A phenylalanine closes the chain of the target, the transcriptional regulator MraZ from Eubacteriales, adding an aromatic ring to a site that mixes nonpolar helix faces with charged loops. The binder is an 87-residue minibinder whose three helices all reach this site. Nothing here is measured in a laboratory: every structure and every effect is a computed prediction.

Target sequence: MITVLIGKYTNTLDPKGRVIIPAAFRYDLKEKFIITKGIEKCLYIYPEEEWISLVDRLKKAMPSSKEANRKALRFFSSNAAECELDKQGRILIPQHLREYASLSKELLFIGSLNKVEVWNPEFYEDADAEEVGAMLEEMDIEF

Starting binder, the first baseline: NEKDEGPNPEQRFKNRLIFMEVKAYIDYYFKFKEKKREEPGDADYYQFEIQQLKEQIIHKLAVLLKKGAKGLVLKSKEIIKERDDAQ

Predicted structure:
Amino acid sequence: MITVLIGKYTNTLDPKGRVIIPAAFRYDLKEKFIITKGIEKCLYIYPEEEWISLVDRLKKAMPSSKEANRKALRFFSSNAAECELDKQGRILIPQHLREYASLSKELLFIGSLNKVEVWNPEFYEDADAEEVGAMLEEMDIEF
Amino acid sequence: NEKDEGPNPEQRFKNRLIFMEVKAYIDYYFKFKEKKREEPGDADYYQFEIQQLKEQIIHKLAVLLKKGAKGLVLKSKEIIKERDDAQ
């Protein structure tokens, strides 16, 4: 069976840029994982196998332009950092990534199935289920 | 039409990355539906995962709509329909 990353958790960033990773995610992240820029104003943490899968999908995503492919790969990979948990279950978030996501004291960790998202809570917007449902019904999307 | 994928080039780039994520989740969704049929002893587990994947797909499609990517949402609908019909 495959276990997916789910749930919402908070932890505090220390003055050196370290944060305890929620215990719920540690088993599936395993020993080595990758932190990088999220598409929105957040960070993504990938288990190593999911990072490799992401890179493979990026190579195939937009074959119409070498420039677009390079931009996509650069977006995720050029600022990526390999992470390991310390003995206290913490990682160091590189300063440039903390700046990208405007991280400060309280961090929101969200399981997003194949990855963990890290947010400044001030920039995280929960979807309005009624508004979203209405939009998707208007477009006749079901499954 | 590029306008159906976002209001400007930078947002269209990000929207195409989100669409890539949506396609990956659709792949997982249909893989778990197949496993549920093949492995009835674990059906409750697969149904839980199917529901989580469906919610993520819906969330990402809502993000695409909010960011002006109606065209990518329509493409996603087509992909889901095609996979559903192929079952």

In silico, A24E should not alter affinity for the target. On binder helix 1, alanine rests against target R57, whereas glutamate forms a salt bridge with it and a hydrogen bond to target N114. These gains may be offset by the like charge of nearby target E50 and the loss of binder Y25's bond to N114. The baseline keeps alanine.

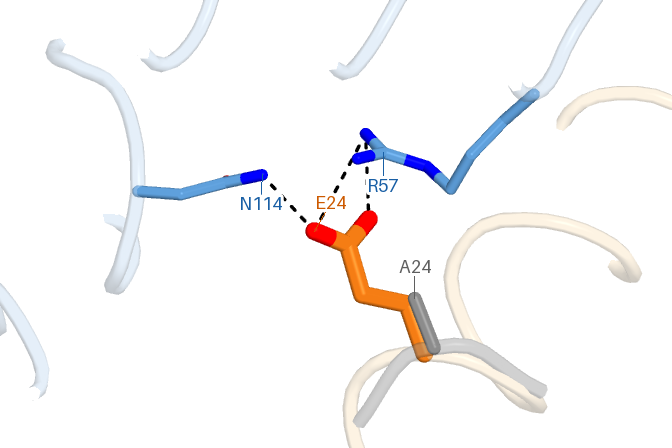
A24E, with the old side chain in gray, the new one in orange, and target R57 and N114 in blue. Only one of the repeated predictions is pictured each time, with dashes for its possible hydrogen bonds; a bond that most other predictions lack is treated as absent in the text.

If the binder takes on F13W, its engagement with the target is predicted to be enhanced. Phenylalanine on helix 1 lies against target K71, A72 and F75; tryptophan keeps these and reaches I39 and A68 as the pose shifts. The larger ring plausibly covers this mostly nonpolar patch better. F13W enters the baseline.

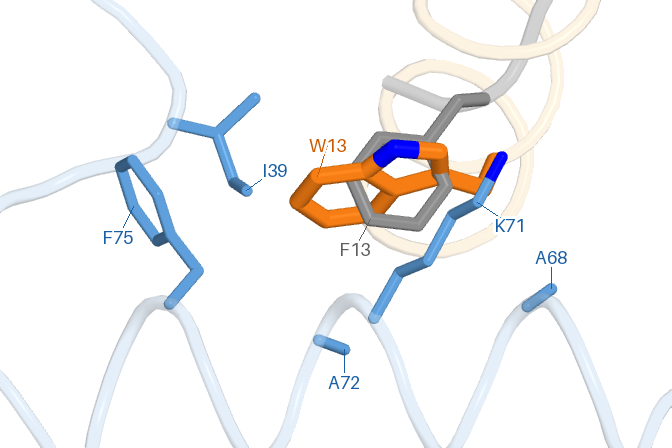
F13W beside target I39, A68, K71, A72 and F75.

For the Y25F and H59F variant, predicted affinity falls relative to the baseline. On helix 1, F25 still meets target S112 and L113 but lacks the hydroxyl for bonding to S112. On helix 2, H59 lies against target Y124 and E125 and bonds to the E125 backbone, while F59 only grazes that loop. Either lost hydrogen bond could be responsible, and neither replacement is kept.

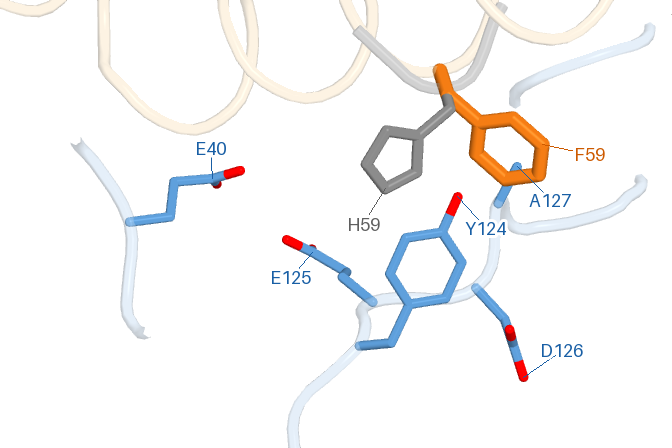
H59F near target Y124, E125 and A127.

In silico, E21W should sharply lower affinity. Glutamate on helix 1 forms a salt bridge with target K115, despite the like charge of target E117 nearby. Tryptophan leaves the binder without a reliable placement, so lost charge pairing and excess bulk are only inferred causes. E21 stays.

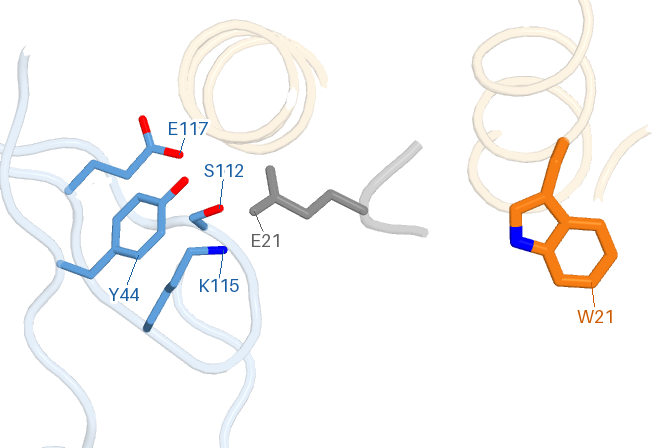
E21W laid onto the earlier design's pose, with target Y44, S112, K115 and E117.

With W13L, the binder's engagement is expected to be severely impaired. Leucine retains target A68 and A72 but gives up I39, K71 and F75, and binder H59 loses its backbone hydrogen bond. A short, branched side chain seems unable to span the patch, and the baseline is unchanged.

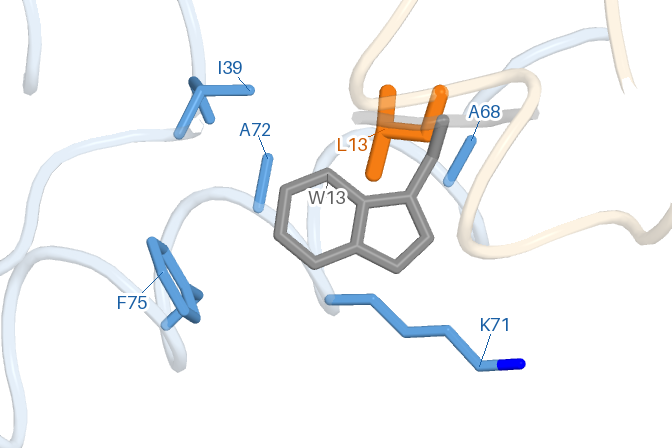
W13L with target I39, A68, K71, A72 and F75.

For the W13M variant, computed affinity falls. Methionine touches only target A72, suggesting that a flexible chain is a poor substitute for a broad ring. The contacts do not explain why it costs less than leucine. W13 is retained.

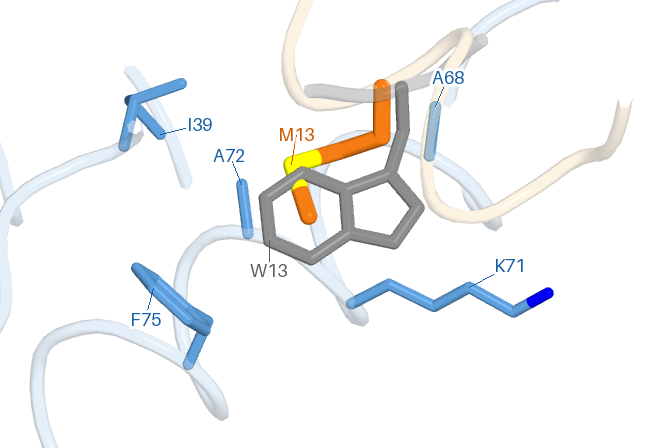
W13M with target I39, A68, K71, A72 and F75.

In silico, I57F should lower affinity. Isoleucine on helix 2 sits against the target's terminal F143, whereas phenylalanine meets target I141 instead. Binder Q56 and H59 also lose hydrogen bonds to target Y124 and E125. Although other contacts form, the ring may disturb the local fit, and it is set aside.

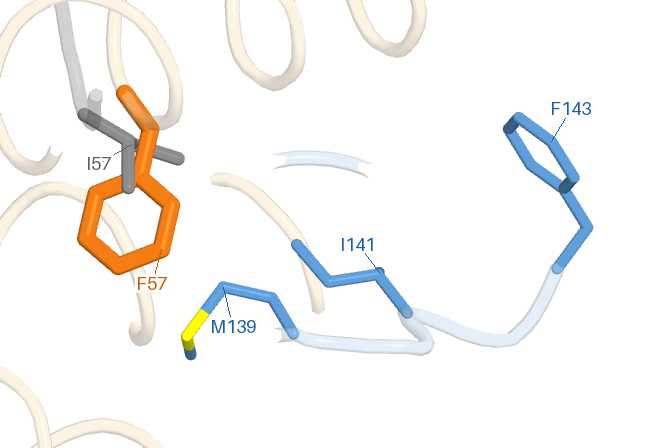
I57F near target M139, I141 and F143.

If the binder takes on E21R and K66L, its predicted engagement is greatly impaired. Arginine bonds to the backbone of target S112 but confronts target K115 with a like charge in place of a salt bridge. Binder L66, on helix 2, forfeits the lysine's salt bridge to target E125, and the pose shifts. Both lost charge pairs may contribute, and neither replacement is adopted.

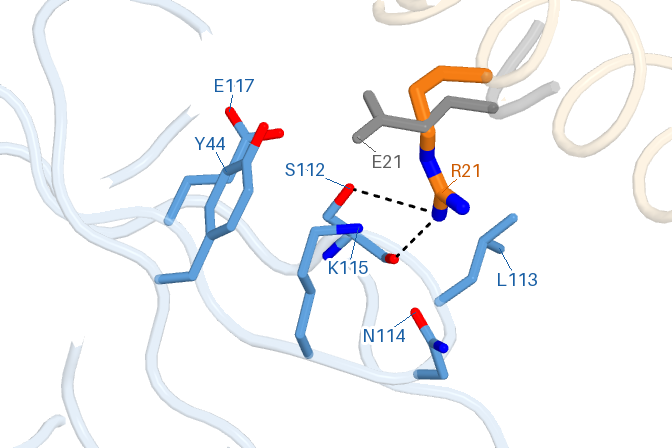
E21R among target Y44, S112, K115 and E117.

For the E21Y variant, predicted affinity falls steeply. Tyrosine cannot reproduce the salt bridge to target K115, and no dependable arrangement of the complex emerges. As with tryptophan, the position appears to suit an acid far better than a large ring, so glutamate remains.

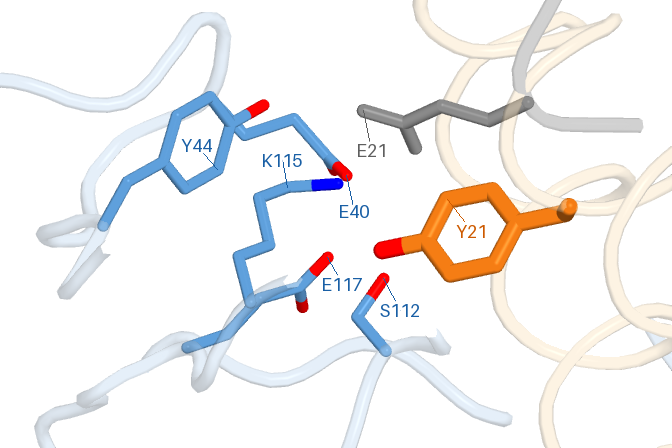
E21Y laid onto the earlier design's pose, with target E40, Y44, S112, K115 and E117.

In silico, Q56L should raise affinity substantially. Glutamine on helix 2 hydrogen-bonds to target Y124; leucine instead settles against target S112, while binder L53 gains contact with target L113. Closer nonpolar packing on this loop apparently outweighs losing both that bond and the one from binder Y25 to S112. Q56L joins F13W in the baseline.

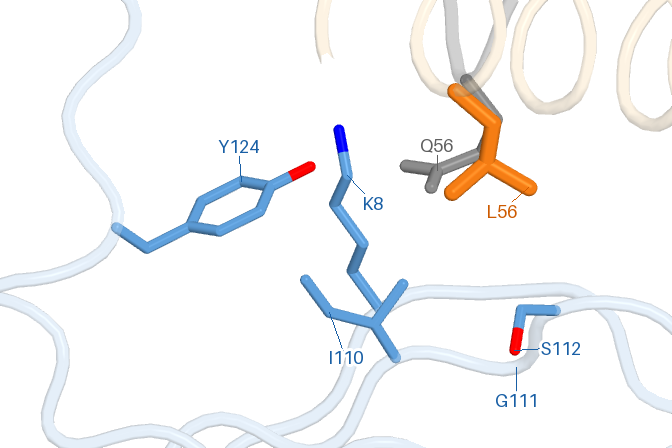
Q56L near target I110, G111, S112 and Y124.

With K77L and D84S, both on helix 3, engagement is expected to be preserved. L77 adds target L136 to the lysine's contacts with M135 and M139. Binder S84 trades contact with target I141 for a bond to the E142 backbone, while binder K33 loses its own bond there. The exchanges seem to balance, and the pair is not carried forward.

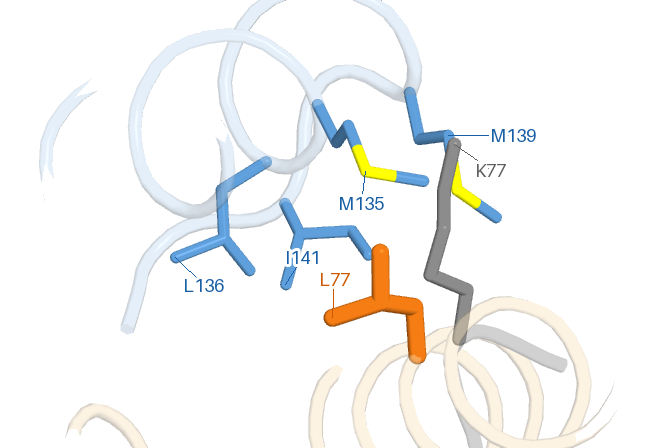
K77L beside target M135, L136, M139 and I141.

For the E49L variant, modelled affinity falls. Both side chains lie against target I6 from helix 2, but binder L53 loses I6 and binder Y28 loses target V4, while helix 1 gains contacts elsewhere. These mixed changes offer no clear explanation. The baseline keeps E49.

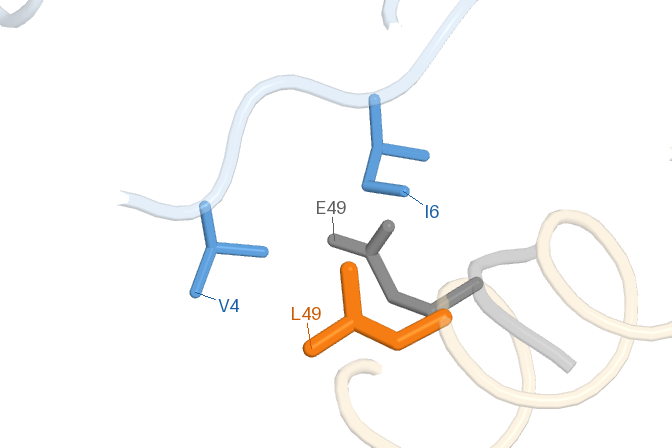
E49L next to target V4 and I6.

In silico, the reversion W13F should lower affinity markedly. Phenylalanine holds target K71, A72 and F75 but releases I39 and A68, and the pose shifts. The reach of the larger ring thus appears to matter with binder L56 present too, and tryptophan stays.

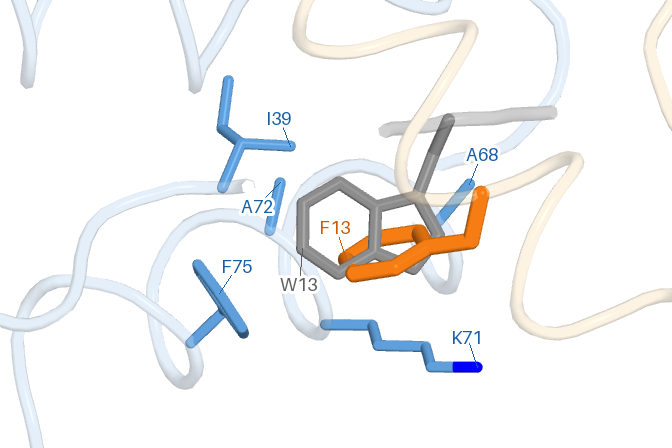
W13F with target I39, A68, K71, A72 and F75.

If the binder takes on A24V and L53A, its engagement is predicted to be enhanced. On helix 1, valine rests on target R57, where the baseline's alanine merely brushes target L113. On helix 2, A53 gives up the leucine's contact with target I6 and most of that with L113. The pose shifts: binder E10 pairs with target K71, and binder W13 leaves target I39 for M62 and a bond to the A68 backbone. This reseating may explain the gain, which cannot be assigned to either replacement alone. Both enter the baseline.

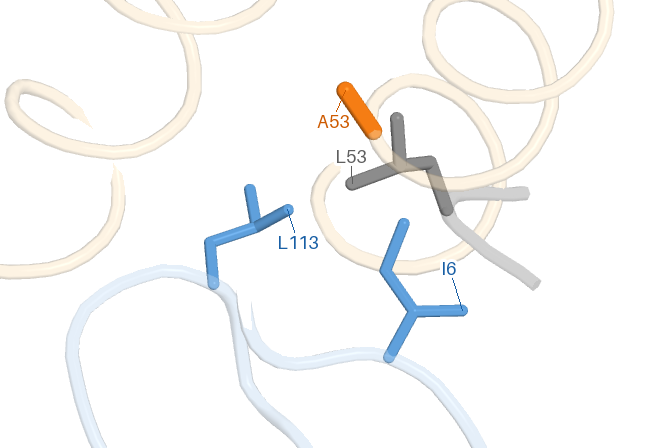
L53A with target I6 and L113.

For the E10N and I57Q variant, predicted affinity falls sharply. Asparagine on helix 1 removes the charge paired with target K71, and glutamine puts a polar group where isoleucine meets target F143. The complex cannot be placed with confidence, and the two effects cannot be separated. Neither replacement is kept.

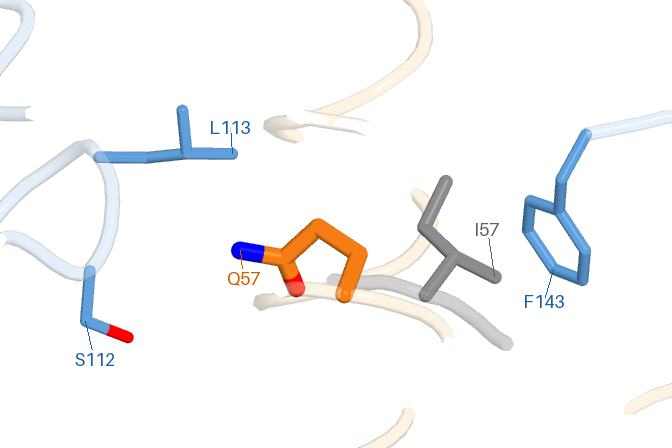
I57Q with target S112, L113 and F143.

In silico, K31L should leave affinity unchanged. Lysine on helix 1 only skims target I2, and leucine makes fuller contact with it. Added packing at this end of the target chain seems to be worth little, so the baseline stands.

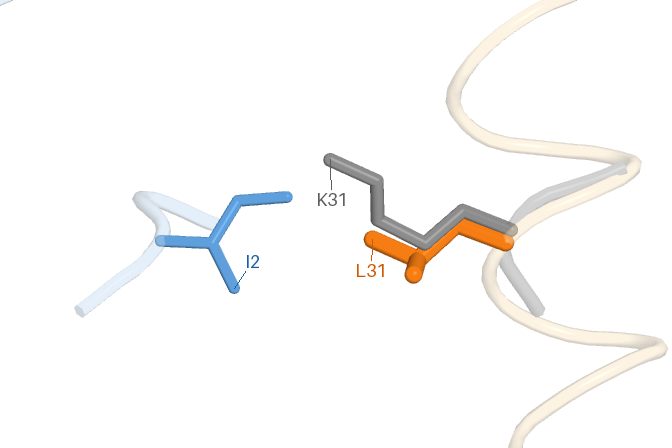
K31L beside target I2.

With K31E, engagement is expected to be preserved. Glutamate loses the lysine's faint touch on target I2 and finds no lasting partner. Tolerance of reversed charge suggests a peripheral position, and K31 remains.

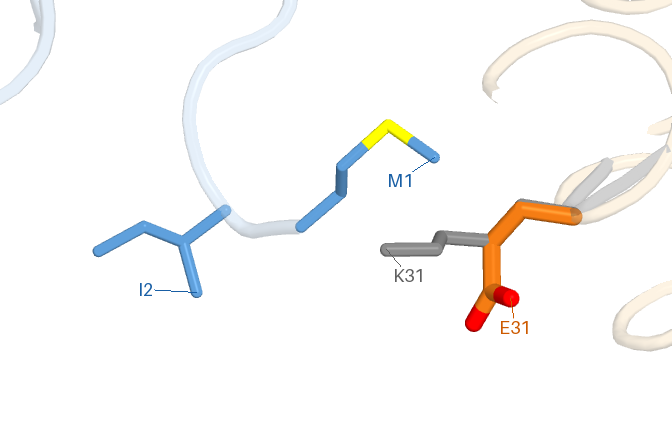
K31E with target M1 and I2.

For the E49L and K77F variant, computed affinity stays level. Binder position 49 now only grazes target V4 and I6 with either side chain. In this baseline, binder K77 forms a salt bridge with target D140 and bonds to the backbone of M139 and D140. Phenylalanine exchanges these for broader packing on target V132, M135, L136, M139 and I141, possibly an even trade. The pair is not adopted.

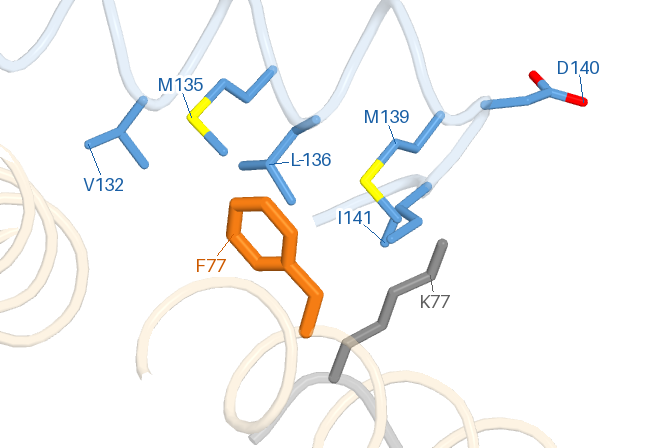
K77F among target V132, M135, L136, M139, D140 and I141.

The best design overall carries F13W, A24V, L53A and Q56L, and its predicted binding is far better than that of the start.

Final binder sequence: NEKDEGPNPEQRWKNRLIFMEVKVYIDYYFKFKEKKREEPGDADYYQFEIQQAKELIIHKLAVLLKKGAKGLVLKSKEIIKERDDAQ

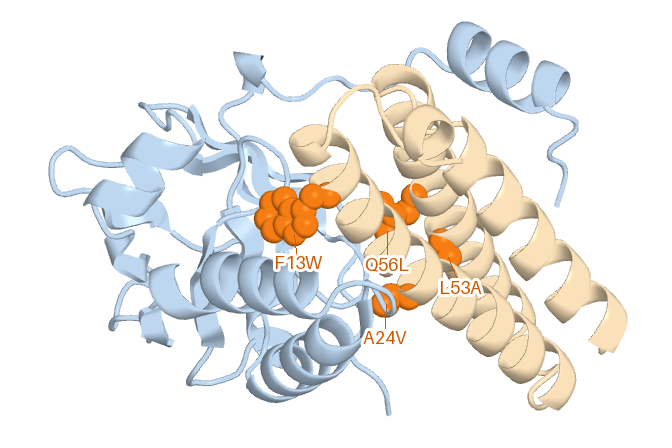
The whole final complex, with the target pale blue, the binder pale orange, and side chains that differ from the start as orange spheres.

The predictions favor a binder with tryptophan at position 13, spread over target M62, A68, K71, A72 and F75, and glutamate at 21, paired with target K115 and hydrogen-bonded to Y44. On helix 2 they favor leucine at 56 against target S112 and L113, and isoleucine at 57 against target F143. Binder V24 with A53 is supported only as a pair, as is keeping the hydrogen-bonding rings of Y25 and H59; the value of binder E10 opposite target K71 is likewise not isolated. Binder position 31 accepts either charge or a nonpolar chain, and 77 tolerates nonpolar side chains in the pairs tried. The predictions disfavor smaller side chains at binder position 13, aromatic or positive ones at 21, and a ring at 57. Added nonpolar surface is not favored in itself, and appears to help only where its shape fits the target.